Tuning a helical minibinder against a PIN-like domain protein

The target is a PIN-like domain-containing protein from Eubacteriales, or possibly one domain of it. Its binding site combines a helical face, a strand edge and nearby loops.

Target sequence: MATYLVDTENVGTAWLAVAEQMRPEDKMCVFAFSGDAKLSINFSMLETCMRASGQIEIVWCGEKVHTKNAMDFAIASYVGLCAANGERQIYIVSNDSDYEVLSGFWAQRGVMVEKLAVGQGYANAKEIASRKVEPAREPELNPRKKRIRVLLNGDNEAAELVYRVCETIPENAKKKGKRFLEALEKEPRFKKMAEKKKKSIVEKANGVTGIYFDRQEKLREP

Starting minibinder, 66 residues: SEEEKQEMLEEIEIEIKESEKGIRFLEQIEEGAGGDEVKRNNARELKELVESPLKAFQEMYAEVAQ

Predicted structure:
């Protein structure tokens, strides 16, 4: 049995791909602030979650606070609760390297605690797990994907690829456009594109990441 | 501007409708899960996750619509 503790402040909804890969004996605890619009999940993403074999639980951290790392402290404290309940294999789904300090502390206490980076885990198994990270079954009701498709001149194939690459980038990441481009260049489907099409996508990287990562951006765009 | 206001209301309404569709989907799964306790419990938990931001969208809609 493995337990997954999800840092939604860091990874947003990228944890959905991890949930799809869970075994029946696994458990996922999704940490969330109440009323946080960034956690909105479209219908296609819910269909993906309902294919998960393991148990999913939402751990409410209360209302969003101004204190940086409030969720980090909740997750780190929850590791202790899990260990006390006899759990021995714990993953923290986050790209925040600060969680890495927990590995040594808990290893001395017989508990494996490992940071599971979105993108790191999928980057290393990317070619095998790419189909699971590609929500190709997403309906046309995904507003973010629709806006990305419009930005990309109606190119549905490009929009699906670009949307999937965005899913690998942590929501709290700095320089999201640069990270997007770095991840995109590794994609075989992108490498095979015509140079004109590649340039068009690269020129629009900031628009793509803006649409994907900031739900409030819809309220501020013309 | 009234054009920006209308566009904001339309975008918020899309989020509200998407959330409401998701809740109906999860309610149908919860009711139809039968003996699959994991599926039923997951649908219940995810419904709470969808309902939380829905309240925020409804409040934003009301504020903009004034």
């Amino acid at each position: 049995m493995a337990t997954y503790l999800v840092d939604t402040e860091n990874v947003g909804t990228a944890w959905l791909a991890v949930a799809e890969q869970m075994r029946p004996e696994d458990k996922m605890c999704v940490f969330a602030f109440s009323g946080d619009a960034k956690l909105s999940i479209n219908f296609s993403m819910l269909e993906t979650c309902m294919r998960a074999s393991g148990q999913i639980e939402i751990v409410w951290c209360g209302e969003k606070v101004h204190t940086k790392n409030a969720m980090d402290f909740a997750i780190a404290s929850y590791v202790g609760l899990c260990a006390a309940n006899g759990e021995r294999q714990i993953y923290i789904v986050s790209n925040d390297s600060d969680y890495e300090v927990l590995s040594g502390f808990w290893a001395q206490r017989g508990v494996m605690v490992e940071k599971l980076a979105v993108g790191q885990g999928y980057a290393n198994a990317k070619e095998i797990a790419s189909r699971k990270v590609e929500p190709a079954r997403e309906p046309e009701l995904n507003p973010r994907k629709k806006r990305i498709r419009v930005l990309l001149n109606g190119d549905n194939e490009a929009a699906e690829l670009v949307y999937r690459v965005c899913e690998t980038i942590p929501e709290n990441a700095k320089k999201k456009g640069k990270r997007f481009l770095e991840a995109l260049e590794k994609e075989p489907r992108f490498k095979k594109m015509a140079e004109k099409k590649k340039k068009s996508i690269v020129e629009k990287a900031n628009g793509v990441t803006g649409i994907y990562f900031d739900r409030q951006e819809k309220l501020r765009e013309p | 501007s009234e054009e920006e206001k209308q566009e904001m209301l339309e975008e918020i309404e899309i989020e509200i409708k998407e959330s409401e569709k998701g809740i109906r989907f999860l309610e149908q799964i919860e009711e139809g899960a039968g003996g699959d306790e994991v599926k039923r419990n997951n649908a219940r938990e995810l419904k709470e996750l969808v309902e939380s931001p829905l309240k925020a969208f409804q409040e934003m809609y009301a504020e903009v619509a004034q």

All structures and binding effects here are computed, not measured, and may be mistaken.

In the starting model, the binder's first helix lies against target Phe43, Leu46, Glu47 and Met50. Its second helix follows the strand from target Gln55 to Trp60, hydrogen bonding to the backbone, and reaches the loop from target Gly35 to Ser40. Each step modifies the parent, meaning the best design so far.

Step 1 makes the binder swaps Phe25Tyr, Val38Thr and Leu46Ile, and predicted affinity increases. Tyr25 covers the same target residues as phenylalanine, Phe43, Leu46, Glu47 and Met50, while Ile46 stays against target Cys49 and Met50. Thr38 settles onto target Gln55, which valine only grazed, although binder Ile29 and Ala43 leave target Met50. The gain cannot be assigned to one swap, and all three carry forward.

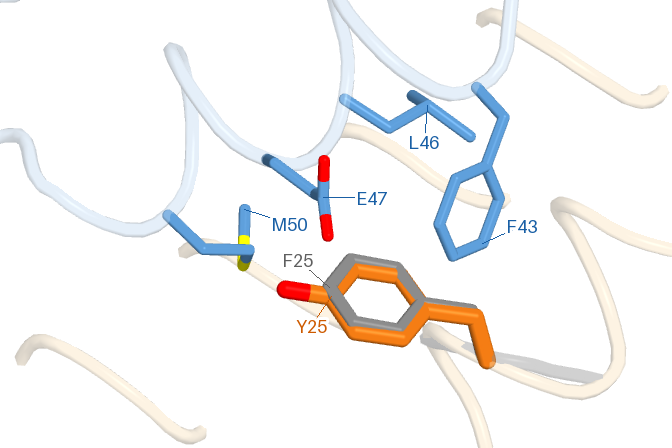
Phe25Tyr beside target Phe43, Leu46, Glu47 and Met50, with the old side chain gray, the new one orange and target residues blue. These views use one predicted model apiece and draw its polar contacts as dashes; a bond that most other predictions lack is treated as absent in the text.

Step 2 tries Gly22Leu and Asn42Trp, which score far below the parent. Asn42 hydrogen bonds to the backbone of target Gly54 and Ile56; tryptophan gives that up to lie on target Cys49 and Met50. Leu22 adds contact around target Phe43, but the binder shifts. Extra hydrophobic bulk seems a poor trade for those bonds.

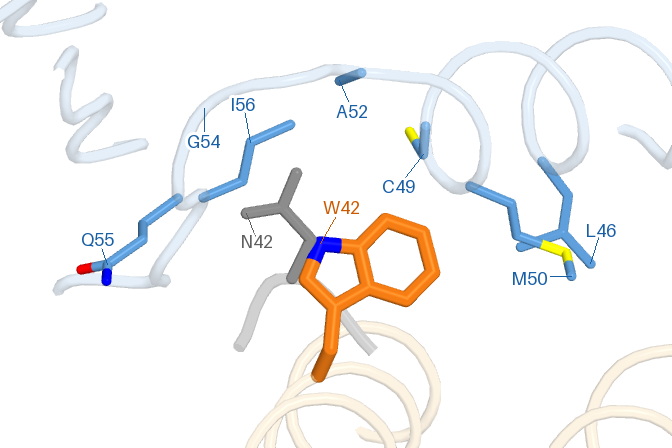
Asn42Trp among target Cys49, Met50, Gly54, Gln55 and Ile56.

In step 3, Ser52Lys and Ala56Trp together are expected to reduce affinity. Lysine keeps serine's contact with target Trp60 but loses its hydrogen bond to the backbone of target Gly35. Trp56 now leans on that glycine, and binder Phe57 leaves target Ala37. This loop may prefer small side chains that let the helix approach closely.

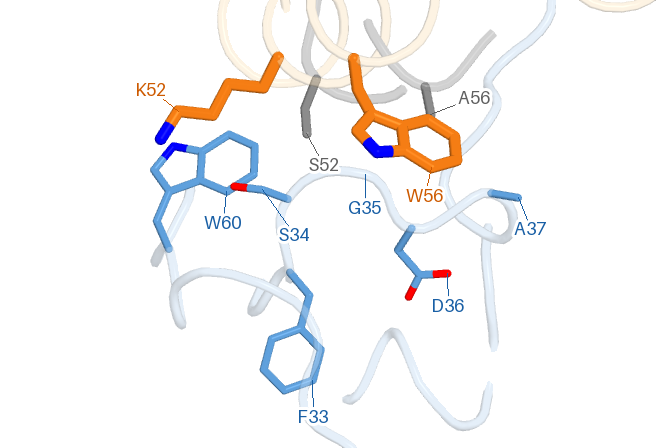
Ser52Lys and Ala56Trp near target Gly35, Ala37 and Trp60.

Step 4 combines Lys5Arg, Glu45Gln and Glu48Ala, leaving predicted affinity about level. Binder position 5 makes no lasting contact. Gln45 preserves glutamate's hydrogen bond to the backbone of target Ile58, suggesting that the bond needs no charge. Ala48 loses a hydrogen bond to target Trp60 at no apparent net cost. The parent is retained.

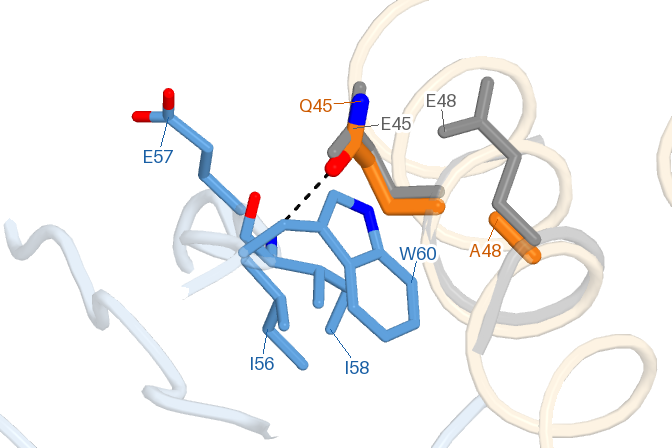
Glu45Gln and Glu48Ala by target Ile56, Glu57, Ile58 and Trp60, with the old binder overlaid on the new pose.

Step 5 introduces Val50Thr and Pro53Thr, a pair expected to enhance affinity. Thr50 largely withdraws from target Leu46. Where proline touched target Ala37, Thr53 meets target Leu39 and Ser40. Binder Leu49 also turns to target Leu39, leaving Trp15 and Ile41, and binder Ala56 picks up target Ala37. Removing a proline may let the helix sit better along the loop, though neither swap is tested alone. Both enter the new parent, which also lacks the bond from binder Glu48 to target Trp60.

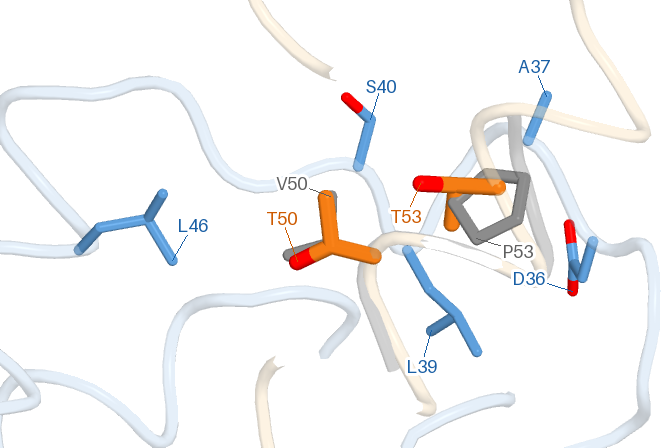
Pro53Thr and Val50Thr with target Ala37, Leu39, Ser40 and Leu46.

With Ile46Lys and Phe57Tyr in step 6, predicted affinity decreases sharply. The binder adopts a different pose: Lys46 meets target Ile41 and Phe43 instead of Cys49 and Met50, and Tyr57 leaves the loop for target Val150. A plausible cause is the cost of burying a charge in isoleucine's hydrophobic seat.

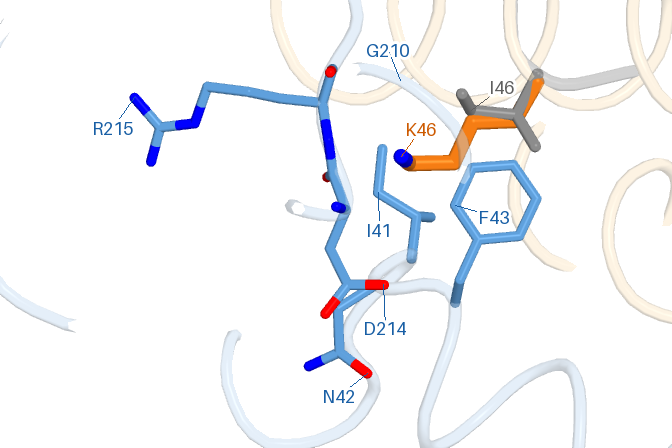
Ile46Lys near target Ile41, Asn42 and Phe43, with the old binder overlaid on the new pose.

Step 7, Ala43Leu with Leu49Ile, is predicted to be very harmful. Leu43 reaches target Met50, which alanine hardly met, and Ile49 keeps leucine's partners, target Leu39 and Ile58. Meanwhile binder Leu26 loses target Met50, and binder Tyr25 loses target Glu47. Leu43 may crowd the first helix, but the contacts do not clearly explain so large a drop.

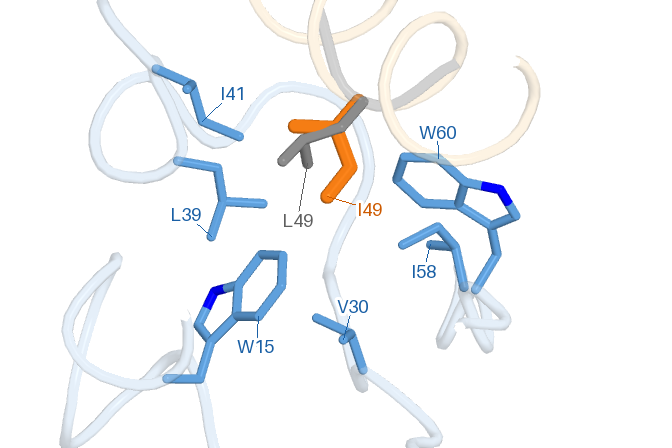
Leu49Ile among target Trp15, Leu39, Ile41 and Ile58, with the old binder overlaid on the new pose.

Step 8 makes Glu13Ala and Lys55Arg, which are predicted to be harmless but no help. Neither position engages the target steadily, before or after, and the parent stays.

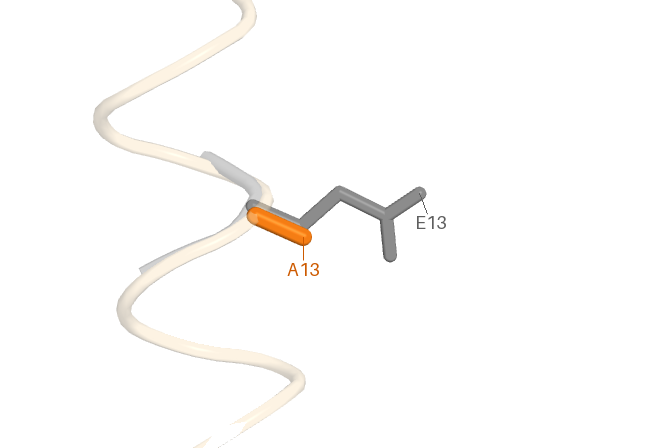
Glu13Ala, with no target residue near enough to draw.

In step 9, Tyr25Leu and Thr53Asn are expected to reduce affinity greatly. Leu25 holds target Phe43 and Leu46 but no longer reaches Glu47 or Met50, and Asn53 keeps target Leu39 but loses Ser40. The binder shifts and lets go of target Gln55. Leucine probably cannot span the helical face as a ring does, though either swap could be responsible.

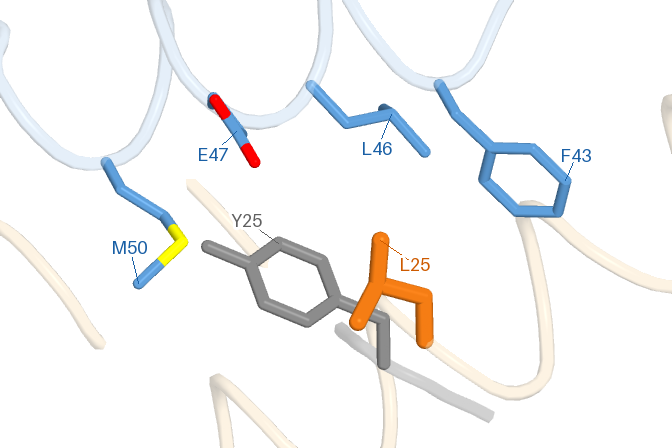
Tyr25Leu facing target Phe43, Leu46, Glu47 and Met50.

Step 10 brings Leu26Met, Ser52Met and Ala56Leu, and scores below the parent. Met26 retains target Leu46 and Met50. Met52 gains target Leu39 but forfeits the hydrogen bond to Gly35, while Leu56 loses target Ala37. As in step 3, enlarging binder positions 52 and 56 together appears to spoil the fit at the loop.

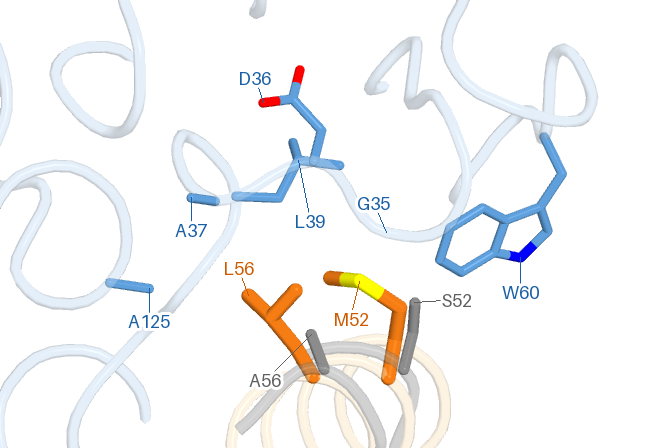
Ser52Met and Ala56Leu by target Gly35, Ala37, Leu39 and Trp60, with the old binder overlaid on the new pose.

For step 11 the swaps are Tyr25Leu, Thr38Lys and Ile46Leu, and predicted affinity decreases. Leu25 keeps only target Phe43, and binder Leu46 only target Cys49, so both abandon target Met50. Lys38 forms new hydrogen bonds to the backbone of target Pro24 and Ser53, which may cushion the loss without cancelling it.

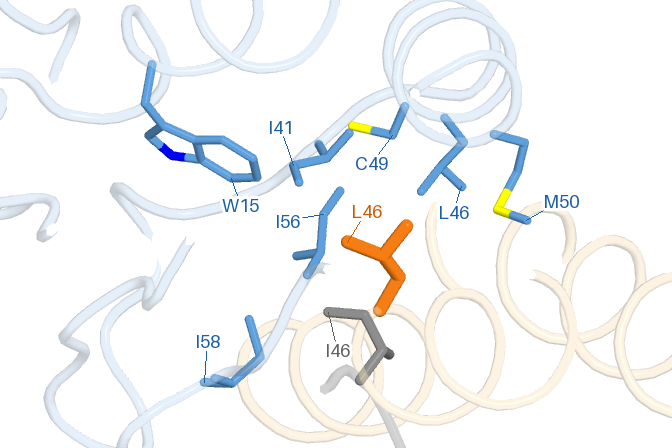
Ile46Leu amid target Leu46, Cys49, Met50, Ile56 and Ile58.

Step 12 tests Glu18Leu, Lys21Met and Glu48Val, a set predicted to be harmful. Lys21 rests on target Phe43, whereas methionine only brushes it, and Leu18 loses glutamate's faint contact there. Val48 gains target Trp60, but the binder shifts and its Tyr25 slips off target Glu47 and Met50. The original polar residues may help position the first helix.

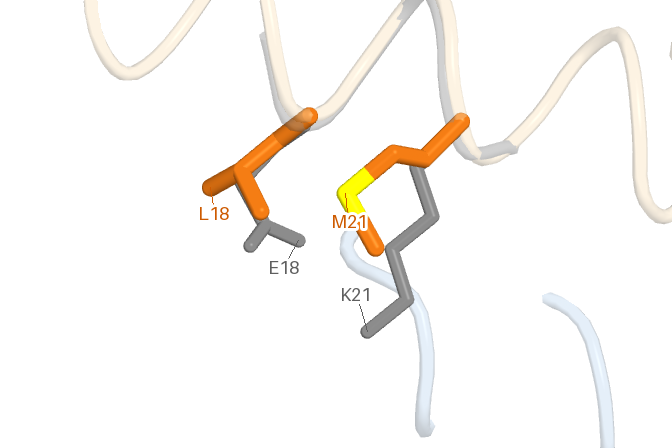
Lys21Met and Glu18Leu, with the old binder overlaid on the new pose and no target residue near enough to draw.

Step 13 combines Tyr25Leu, Ile46Leu and Thr53Pro, and scores far below the parent. Both leucines again miss target Met50. The restored proline trades target Ser40 for Ala37, which binder Ala56 releases, and the pose moves. The steeper fall than in step 11 fits a penalty for proline, although that variant also carried Lys38.

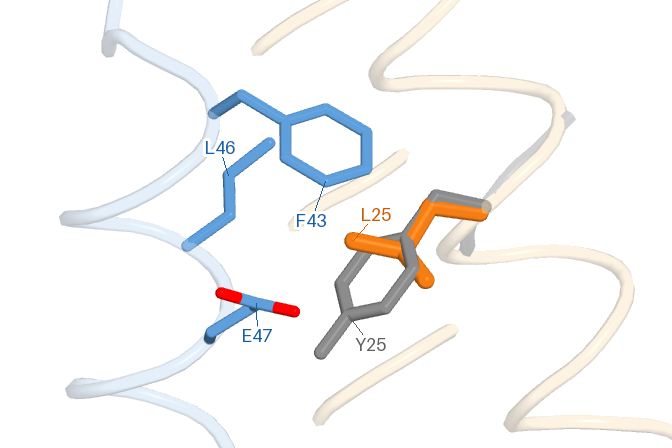
Tyr25Leu near target Phe43, Leu46 and Glu47, with the old binder overlaid on the new pose.

Leu26Gly, Glu48Lys and Ala56Leu make up step 14, where predicted affinity decreases steeply. Glycine removes a side chain that covered target Leu46 and Met50, and it also tends to destabilize helices, making it the likeliest culprit. Lys48, like glutamate, scarcely meets target Trp60. Leu56 adds target Asp36, but binder Thr53 and Phe57 each lose part of their hold on the loop.

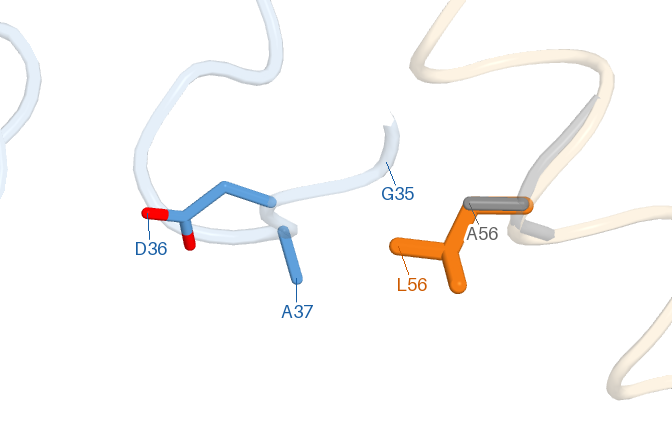
Ala56Leu against target Gly35, Asp36 and Ala37, with the old binder overlaid on the new pose.

Step 15 applies Lys21Met, Tyr25His and Glu45Leu, which together are predicted to be severely harmful. This variant cannot be placed reliably, so its contacts offer no explanation. In the parent, Lys21 and Tyr25 cover target Phe43, and Glu45 bonds to the backbone of target Ile58, something a leucine side chain cannot do. Both helices may lose their footing at once.

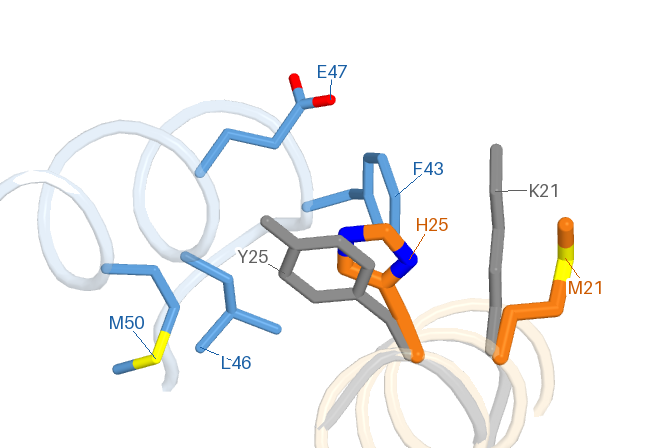
Tyr25His and Lys21Met by target Phe43, Leu46, Glu47 and Met50, with the variant overlaid on the parent's pose.

The best design is the one from step 5, carrying Phe25Tyr, Val38Thr, Leu46Ile, Val50Thr and Pro53Thr. It scores far above the start, and its interface is modelled with confidence.

Final sequence: SEEEKQEMLEEIEIEIKESEKGIRYLEQIEEGAGGDETKRNNAREIKELTESTLKAFQEMYAEVAQ

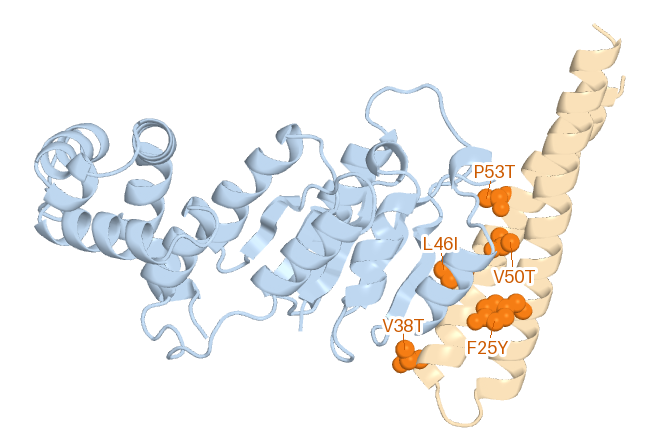
The final complex, with the target pale blue, the binder pale orange and side chains that differ from the start as orange spheres.

Since swaps always came in groups, preferences at single positions remain inferences. On the target's helical face, the predictions favor broad coverage of Phe43, Leu46 and Met50: a tyrosine-sized aromatic ring at binder position 25, leucine at 26 and isoleucine at 46, with Lys21 at the rim. Along the strand, they favor polar side chains that bond to the target backbone, binder Asn42 and either glutamate or glutamine at 45, flanked by Thr38 and a hydrophobic Leu49. At the loop, they favor compact binder residues, Ser52, Thr53 and Ala56, followed by Phe57.

Binder positions 5, 13, 48 and 55 appear tolerant. The changes to avoid, by these predictions, are shrinking 25 or 26, placing a charge at 46, putting proline at 53, and adding bulk where it displaces hydrogen bonds to the target backbone.